Designing a minibinder against an mRNA interferase

The target is an mRNA interferase from Verrucomicrobiota, or possibly one domain of it: MNPSVITKINSFEVWLADFGFIGKIRPVLILSIPQENDARNLVVVLPLTSQIRGLRGEVNIGKPKWLPKQSAVNIQGIASIDANKLVRKMGKLTDSQITNIKEKLCEYLSL

The starting binder has 64 residues: QPDNLTPKERRELLRKFLQAMKDLKSGKIKGKADIDKVVDRLRREFPNGAAIIKIRETLLNIMQ

The predicted pose of the binder on its target:
């Protein structure tokens, strides 16, 4: 079996993606993986940013070994994209980071 | 009442919000009228006014 041909997308993984305006490749956090009822193969993502301003909706995740810079998740940039825009998996958030992201996402949505 | 939802209801509403985002992307829902239909259905199922208002605002922003 060749692992390079078997790729599964999981929630709270960070993937490099062709996201946003043309030619921009950037890390995104996976919130929702493709579902059977989706009209096409879609994910919901949060973009990462290295330009951390301390603004509402930014959730600092530090500098994991698999990222080149200090980074935050930008909840305000929430978007759905085709799963075929995902280039490669970079890593996965820790359980404590996942808990914090879920809490901040709920705050953003007034849940 | 800003938050009458149980933890289960909160997770379900979040799931429905994420699905609506996908439906906008795929074209299954289009424009403000379709967003308002989705929001009206959510309001009937989940009487949390603050979350429903924020969800509507977010879907409209994404559409633009």
């Amino acid at each position: 079996m060749n692992p390079s041909v078997i790729t599964k997308i999981n929630s709270f993984e960070v993937w490099l993606a062709d996201f946003g305006f043309i030619g921009k490749i950037r890390p995104v956090l996976i919130l929702s993986i493709p579902q059977e009822n989706d009209a096409r193969n879609l994910v919901v993502v949060l973009p990462l940013t290295s330009q951390i301003r301390g603004l509402r909706g930014e959730v600092n995740i530090g500098k994991p070994k698999w990222l080149p810079k200090q980074s935050a998740v930008n909840i305000q940039g929430i978007a759905s994209i085709d799963a075929n825009k995902l280039v490669r998996k970079m890593g996965k958030l820790t359980d404590s980071q996942i808990t914090n992201i879920k809490e901040k996402l709920c705050e953003y949505l007034s849940l | 009442q800003p938050d009458n939802l149980t933890p289960k209801e909160r997770r379900e509403l979040l799931r429905k919000f994420l699905q609506a985002m996908k439906d906008l992307k795929s074209g299954k829902i289009k424009g403000k009228a379709d967003i308002d239909k989705v929001v009206d259905r959510l309001r009937r199922e989940f009487p949390n006014g603050a979350a429903i208002i924020k969800i509507r605002e977010t879907l409209l922003n994404i559409m633009q």

The site spans target strands carrying S32, L42, V44, A79 and S80, loops holding D38, R40 and I78, and a helix carrying L105, C106, Y108 and L109, followed by S110 and L111. The binder meets it mainly through helix 1, with help from helix 3. None of these binders has been made or tested, so every structure and outcome is computed rather than measured. All mutations are in the binder, and each design is built from and compared with the best design so far.

What is the expected effect of R to M at position 10 together with L to F at position 18?

Prediction: Binding is likely to be severely impaired. In the starting helix 1, R10 rests against target L111, and L18 against target S32 and V44. The mutant cannot be placed reliably on the target, so its contacts cannot tell us which mutation is responsible. Neither is kept.

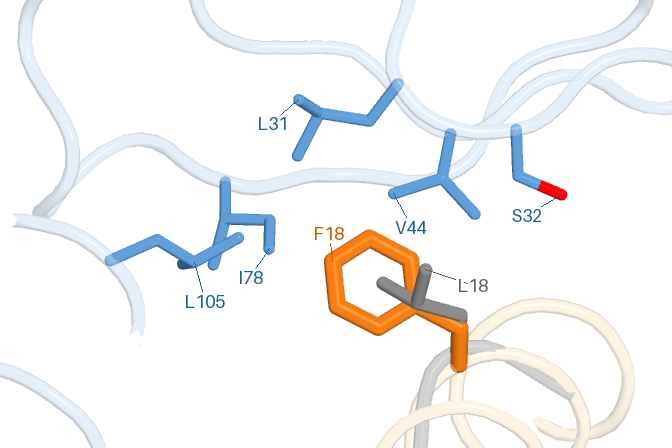
L to F at position 18, overlaid on the earlier pose, with the old side chain gray, the new one orange and target L31, S32, V44, I78 and L105 blue. In every panel, a dashed line is a polar contact in that particular model; the discussion ignores those that don't recur across predictions.

Which way does binding move with G to S at position 49 and N to R at position 61?

Prediction: Upward. Loop position 49 makes no lasting target contact before or after. In helix 3, N61 also makes none, but the longer arginine hydrogen bonds to target Y108. That bond may help, though the mutations arrive together, so neither can take the credit. Both carry forward.

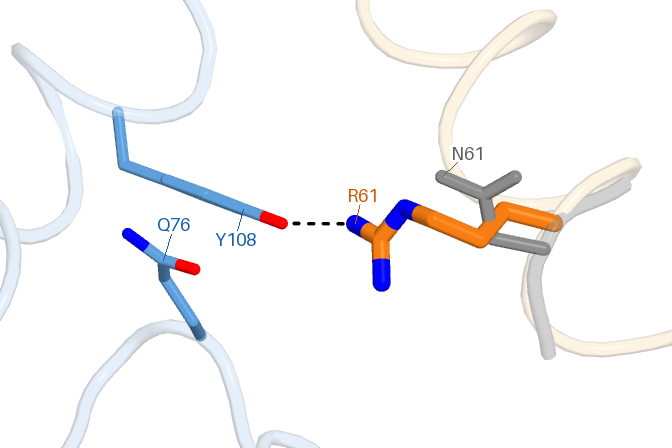
N to R at position 61, with target Q76 and Y108.

Claim: D to S at position 3 with I to D at position 53 makes a better binder. Agree or disagree?

Prediction: Agree, it is expected to bind better. The binder's loop residue D3 only grazes target S110, whereas S3 lies against target L111 and hydrogen bonds to its backbone, a job suited to a small hydroxyl side chain. Position 53, in helix 3, has no steady contact either way, but could act indirectly. Both mutations are kept.

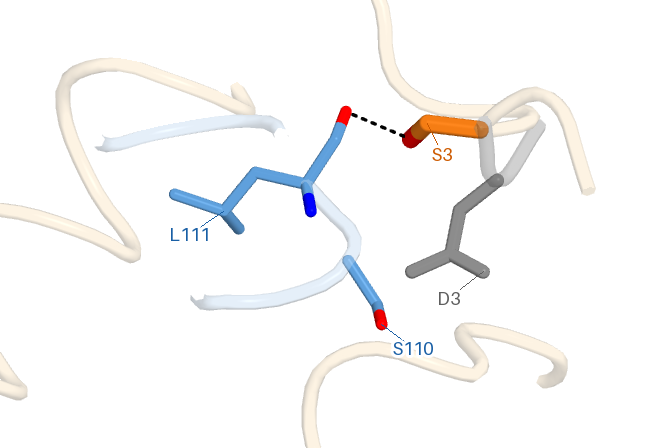
D to S at position 3, with target S110 and L111.

How should L to W at position 5 and L to N at position 13 affect binding?

Prediction: It is likely to be much weaker. In the loop, W5 leans on target L111, which L5 only skims, but in helix 1, N13 gives up most of leucine's contact with that residue. Binder S26 also gains contact with target R40, and binder I55 with target L111. A polar amide beside a hydrophobic side chain may be costly, as may tryptophan's bulk. Both mutations are dropped.

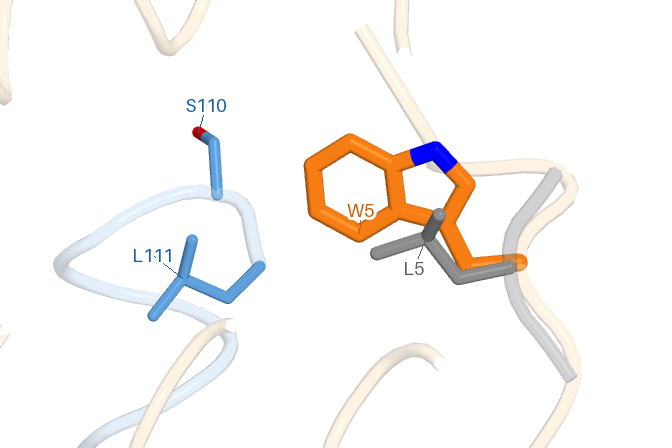
L to W at position 5, with target S110 and L111.

In which direction do S to E at position 26 and K to L at position 54 take binding?

Prediction: Sharply downward. Beforehand, S26 in helix 1 brushes target A39, R40 and L42, while K54 in helix 3 lies along target Y108 and L109. Glutamate near an arginine looks attractive, but no dependable complex emerges, leaving the cause unclear. The pair is discarded.

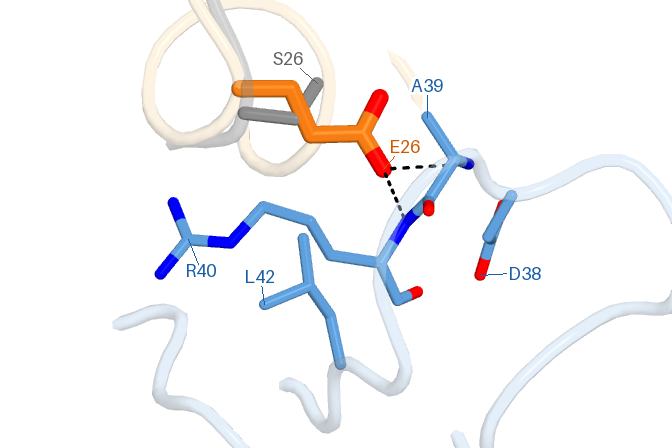
S to E at position 26, with target D38, A39, R40 and L42.

Claim: R to K at position 10 with F to L at position 17 improves binding. Agree or disagree?

Prediction: Disagree; modelled binding is far worse. R10 touches target C106 and L111 and hydrogen bonds to the latter's backbone, while lysine keeps only the packing against L111. Further along helix 1, F17 spans target I78 and L109, but leucine reaches only L109. Binder L14 also loses target L111, although binder S26 gains target R40. Preserving charge and hydrophobicity seems insufficient when shape changes, and neither mutation is kept.

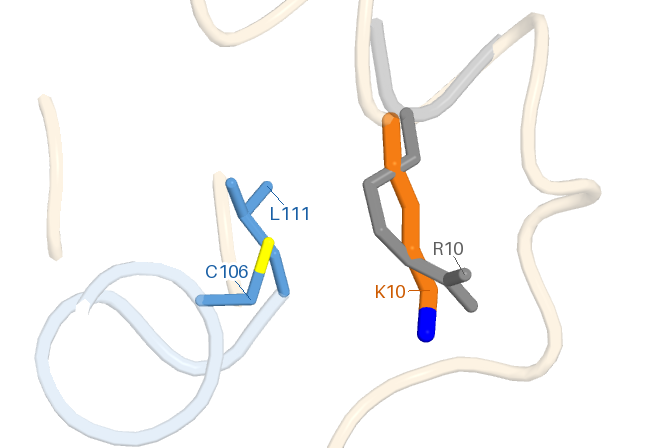
R to K at position 10, with target C106 and L111.

What outcome should we expect from L to F at position 18 with K to G at position 25?

Prediction: Binding is likely comparable to that of the best design so far. F18 retains leucine's contacts with target S32 and V44 and adds target L31. Also in helix 1, G25 loses lysine's contact with target S80, but its backbone hydrogen bonds to target R40, which binder S26 now touches. Phenylalanine can apparently fit, which casts suspicion on its earlier partner, M10, without proving the case. Neither mutation is adopted.

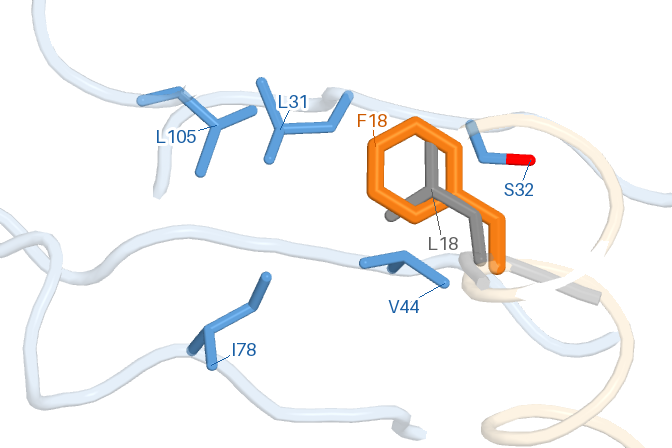
L to F at position 18, with target L31, S32, V44, I78 and L105.

Where does binding go with R to E at position 10 and A to E at position 51?

Prediction: Steeply downward. R10 and A51 flank target L111 from helices 1 and 3, and with glutamates there the binder finds no reliable placement. Two negative charges probably sit badly around a leucine that, as the last residue of this chain, may carry its own carboxylate. Both mutations are set aside.

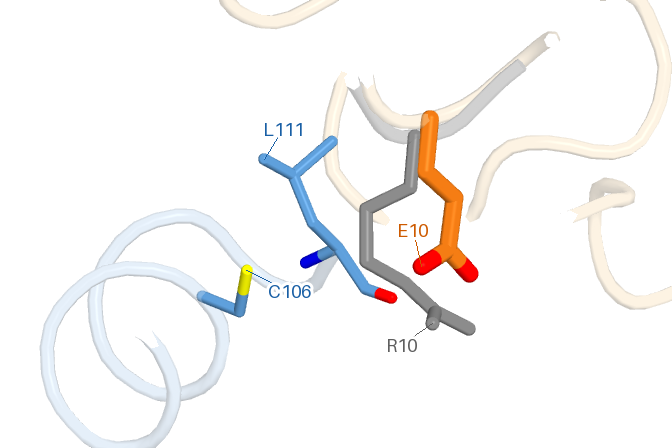
R to E at position 10, overlaid on the earlier pose, with target C106 and L111.

Claim: L to E at position 5 with L to A at position 18 beats the best design so far. Agree or disagree?

Prediction: Disagree; it is expected to bind worse. E5 makes fuller contact with target L111 than leucine does, but A18 scarcely reaches target S32 and V44. Binder L13, L14 and M21 also lose target L111, L105 and A79, respectively. Alanine may leave the strand surface poorly covered, though glutamate could share the blame. Both leucines stay.

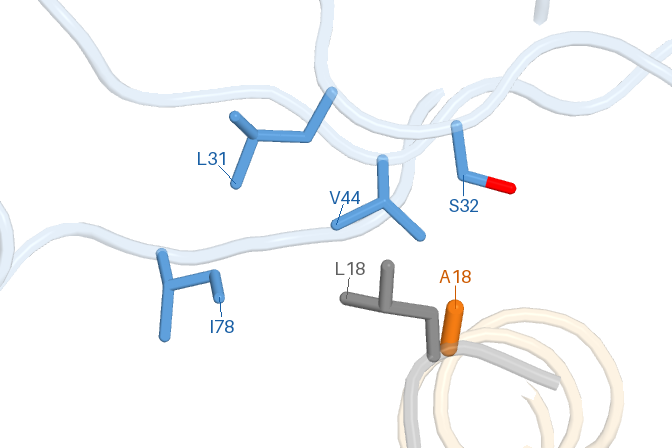
L to A at position 18, with target L31, S32, V44 and I78.

What is the expected result of I to N at position 62?

Prediction: Binding is likely improved. I62, in helix 3, hardly meets target I78, whereas asparagine hydrogen bonds to that residue's backbone. An amide suits an available backbone group, and the new bond seems to outweigh binder M21 losing contact with target V44. This mutation carries forward.

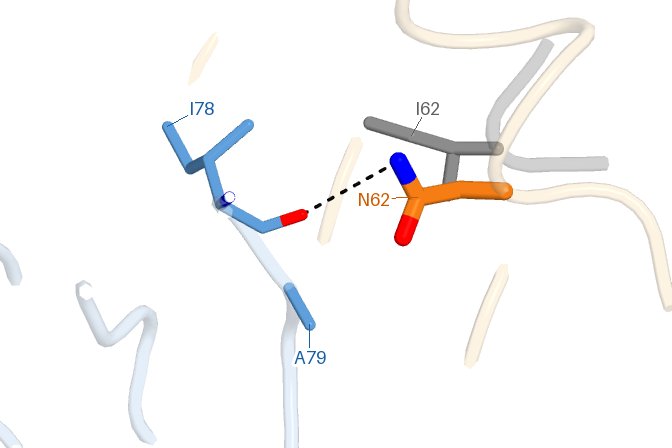
I to N at position 62, with target I78 and A79.

Which way does A to G at position 51 move binding?

Prediction: Nowhere; it stays about level. Alanine's packing against target L111 gives way to a hydrogen bond between the backbones of G51 and target S110, and binder K54 picks up target Y108. The gains may simply offset the lost methyl group. Alanine stays.

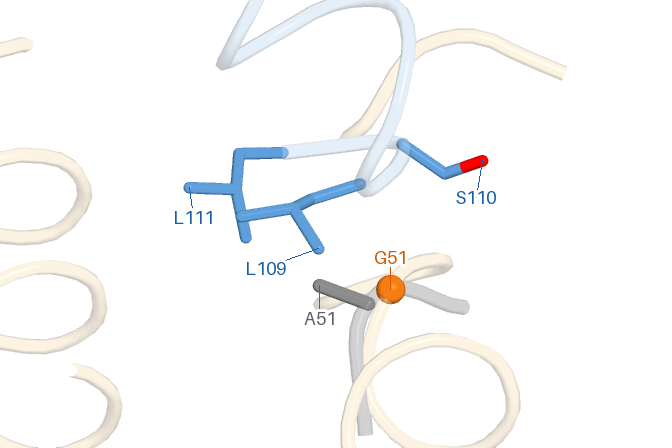
A to G at position 51, with target L109, S110 and L111.

Claim: M to K at position 21 gives a better binder. Agree or disagree?

Prediction: Disagree; computed binding is far worse. From helix 1, M21 covers target I78 and A79, while the lysine mutant yields no trustworthy complex. The side chains are similar in length, so the likely problem is burying a charge against this nonpolar patch. Methionine is retained.

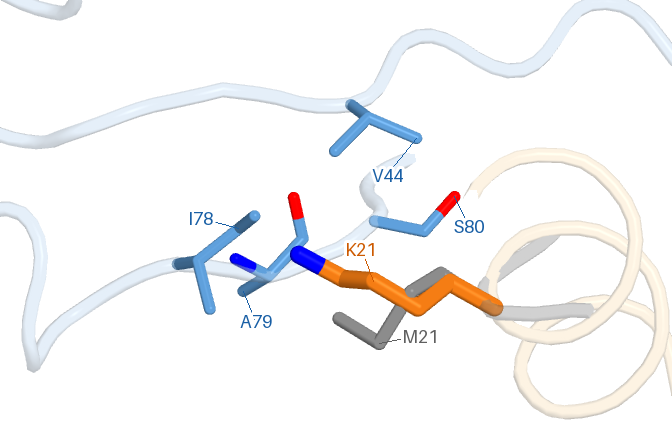
M to K at position 21, overlaid on the earlier pose, with target V44, I78, A79 and S80.

How should A to Q at position 51 compare with the best design so far?

Prediction: Binding is likely impaired. Glutamine rests on target S110 instead of L111. Glycine also gives up L111 but gains a backbone hydrogen bond, whereas this longer polar side chain gains none and may be too large for the space. The mutation is dropped.

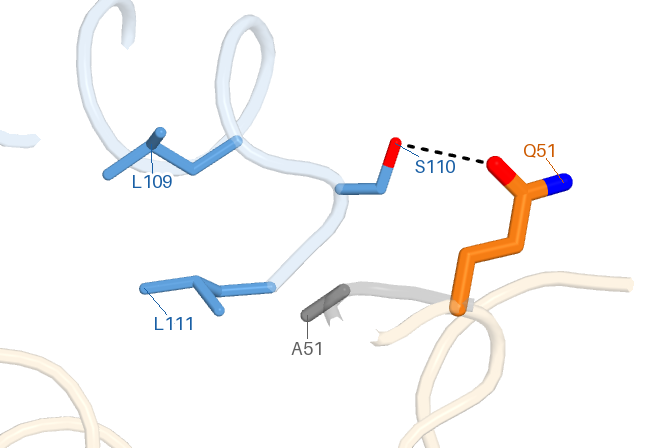
A to Q at position 51, with target L109, S110 and L111.

In which direction does binding move with L to M at position 5?

Prediction: Neither; it is roughly unchanged. Leucine only grazes target L111, and methionine makes no lasting contact, while binder K54 gains target Y108. There seems to be little direct contact to lose at this loop position. Leucine remains.

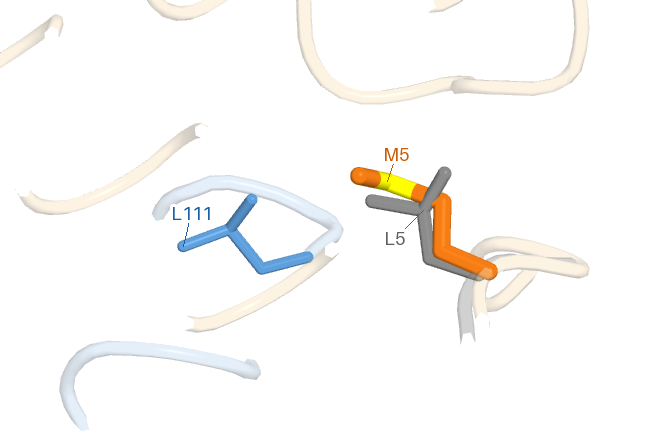
L to M at position 5, with target L111.

Claim: L to K at position 14 with S to Y at position 26 strengthens binding. Agree or disagree?

Prediction: Disagree; it is expected to be far weaker. Y26 lies against target A39, R40 and L42, which serine only skims, and binder K54 gains target Y108. But L14 in helix 1 bridges target L105 and L111, and lysine keeps only L111. Binder R10 also loses target C106, and binder K25 no longer sits near the like charge of target R40. A charge among the leucines is a plausible cause, though tyrosine cannot be cleared. Neither mutation is kept.

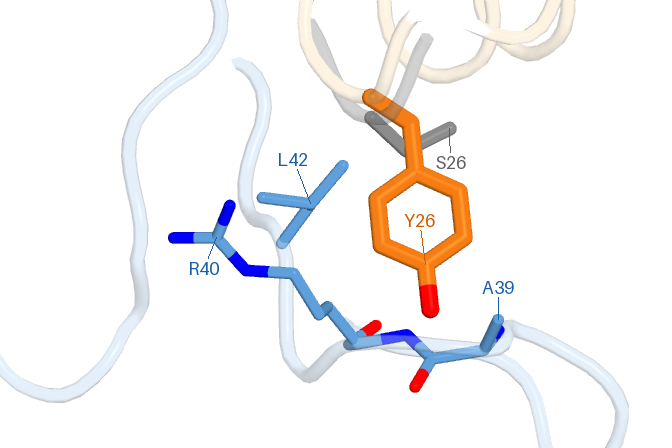
S to Y at position 26, with target A39, R40 and L42.

What should we expect from S to K at position 3?

Prediction: Binding is likely comparable. Serine touches target L111, while lysine has no steady partner, suggesting that this loop contact is dispensable here. Serine stays.

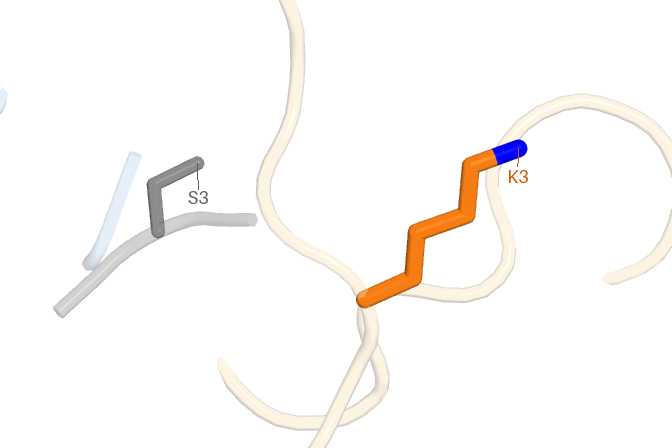
S to K at position 3, with the old binder overlaid on the new pose and no target residue close enough to draw.

Where does R to L at position 61 take binding?

Prediction: Nowhere; it stays about flat. Leucine loses arginine's hydrogen bond to target Y108, and binder K22 stops packing against target S32. Meanwhile, binder K54 gains Y108, and binder K25 is no longer near the positive charge of target R40. These changes may cancel, or the hydrogen bond may be worth little. Arginine is retained.

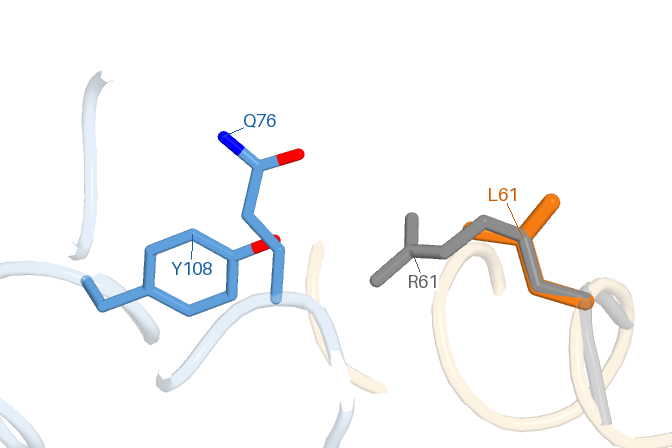
R to L at position 61, with target Q76 and Y108.

The best design overall is the one that adds I to N at position 62: QPSNLTPKERRELLRKFLQAMKDLKSGKIKGKADIDKVVDRLRREFPNSAAIDKIRETLLRNMQ

It also carries D to S at position 3, G to S at position 49, I to D at position 53 and N to R at position 61. It is predicted to bind far better than the starting binder, and its interface is modelled with confidence.

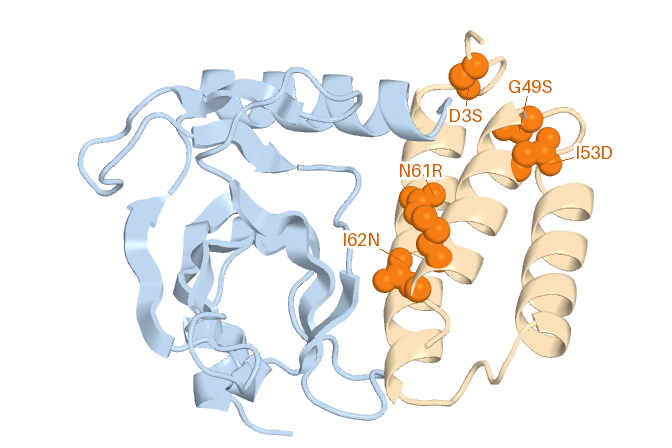
The final complex, with the target pale blue, the binder pale orange and the side chains that differ from the start as orange spheres.

The predictions favor a hydrophobic face on binder helix 1, with L13 and L14 around target L111, F17 across target I78 and L109, a large nonpolar residue at position 18 over target S32 and V44, and M21 on target I78 and A79. Arginine appears preferred at position 10, although every replacement comes with a second mutation. Binder Q19 hydrogen bonds to target D38 and binder K22 forms a salt bridge with it, but neither is varied, so their importance is inferred from contacts alone.

On helix 3, the predictions favor a small residue at position 51 and asparagine at position 62 to meet the backbone of target I78. Position 61, like loop position 3, appears more forgiving. The changes to avoid are lysine at position 21 and glutamine at position 51 and, on the less certain evidence of paired mutations, smaller side chains at positions 17 and 18, polar or charged ones at 13 and 14, and acidic ones around target L111.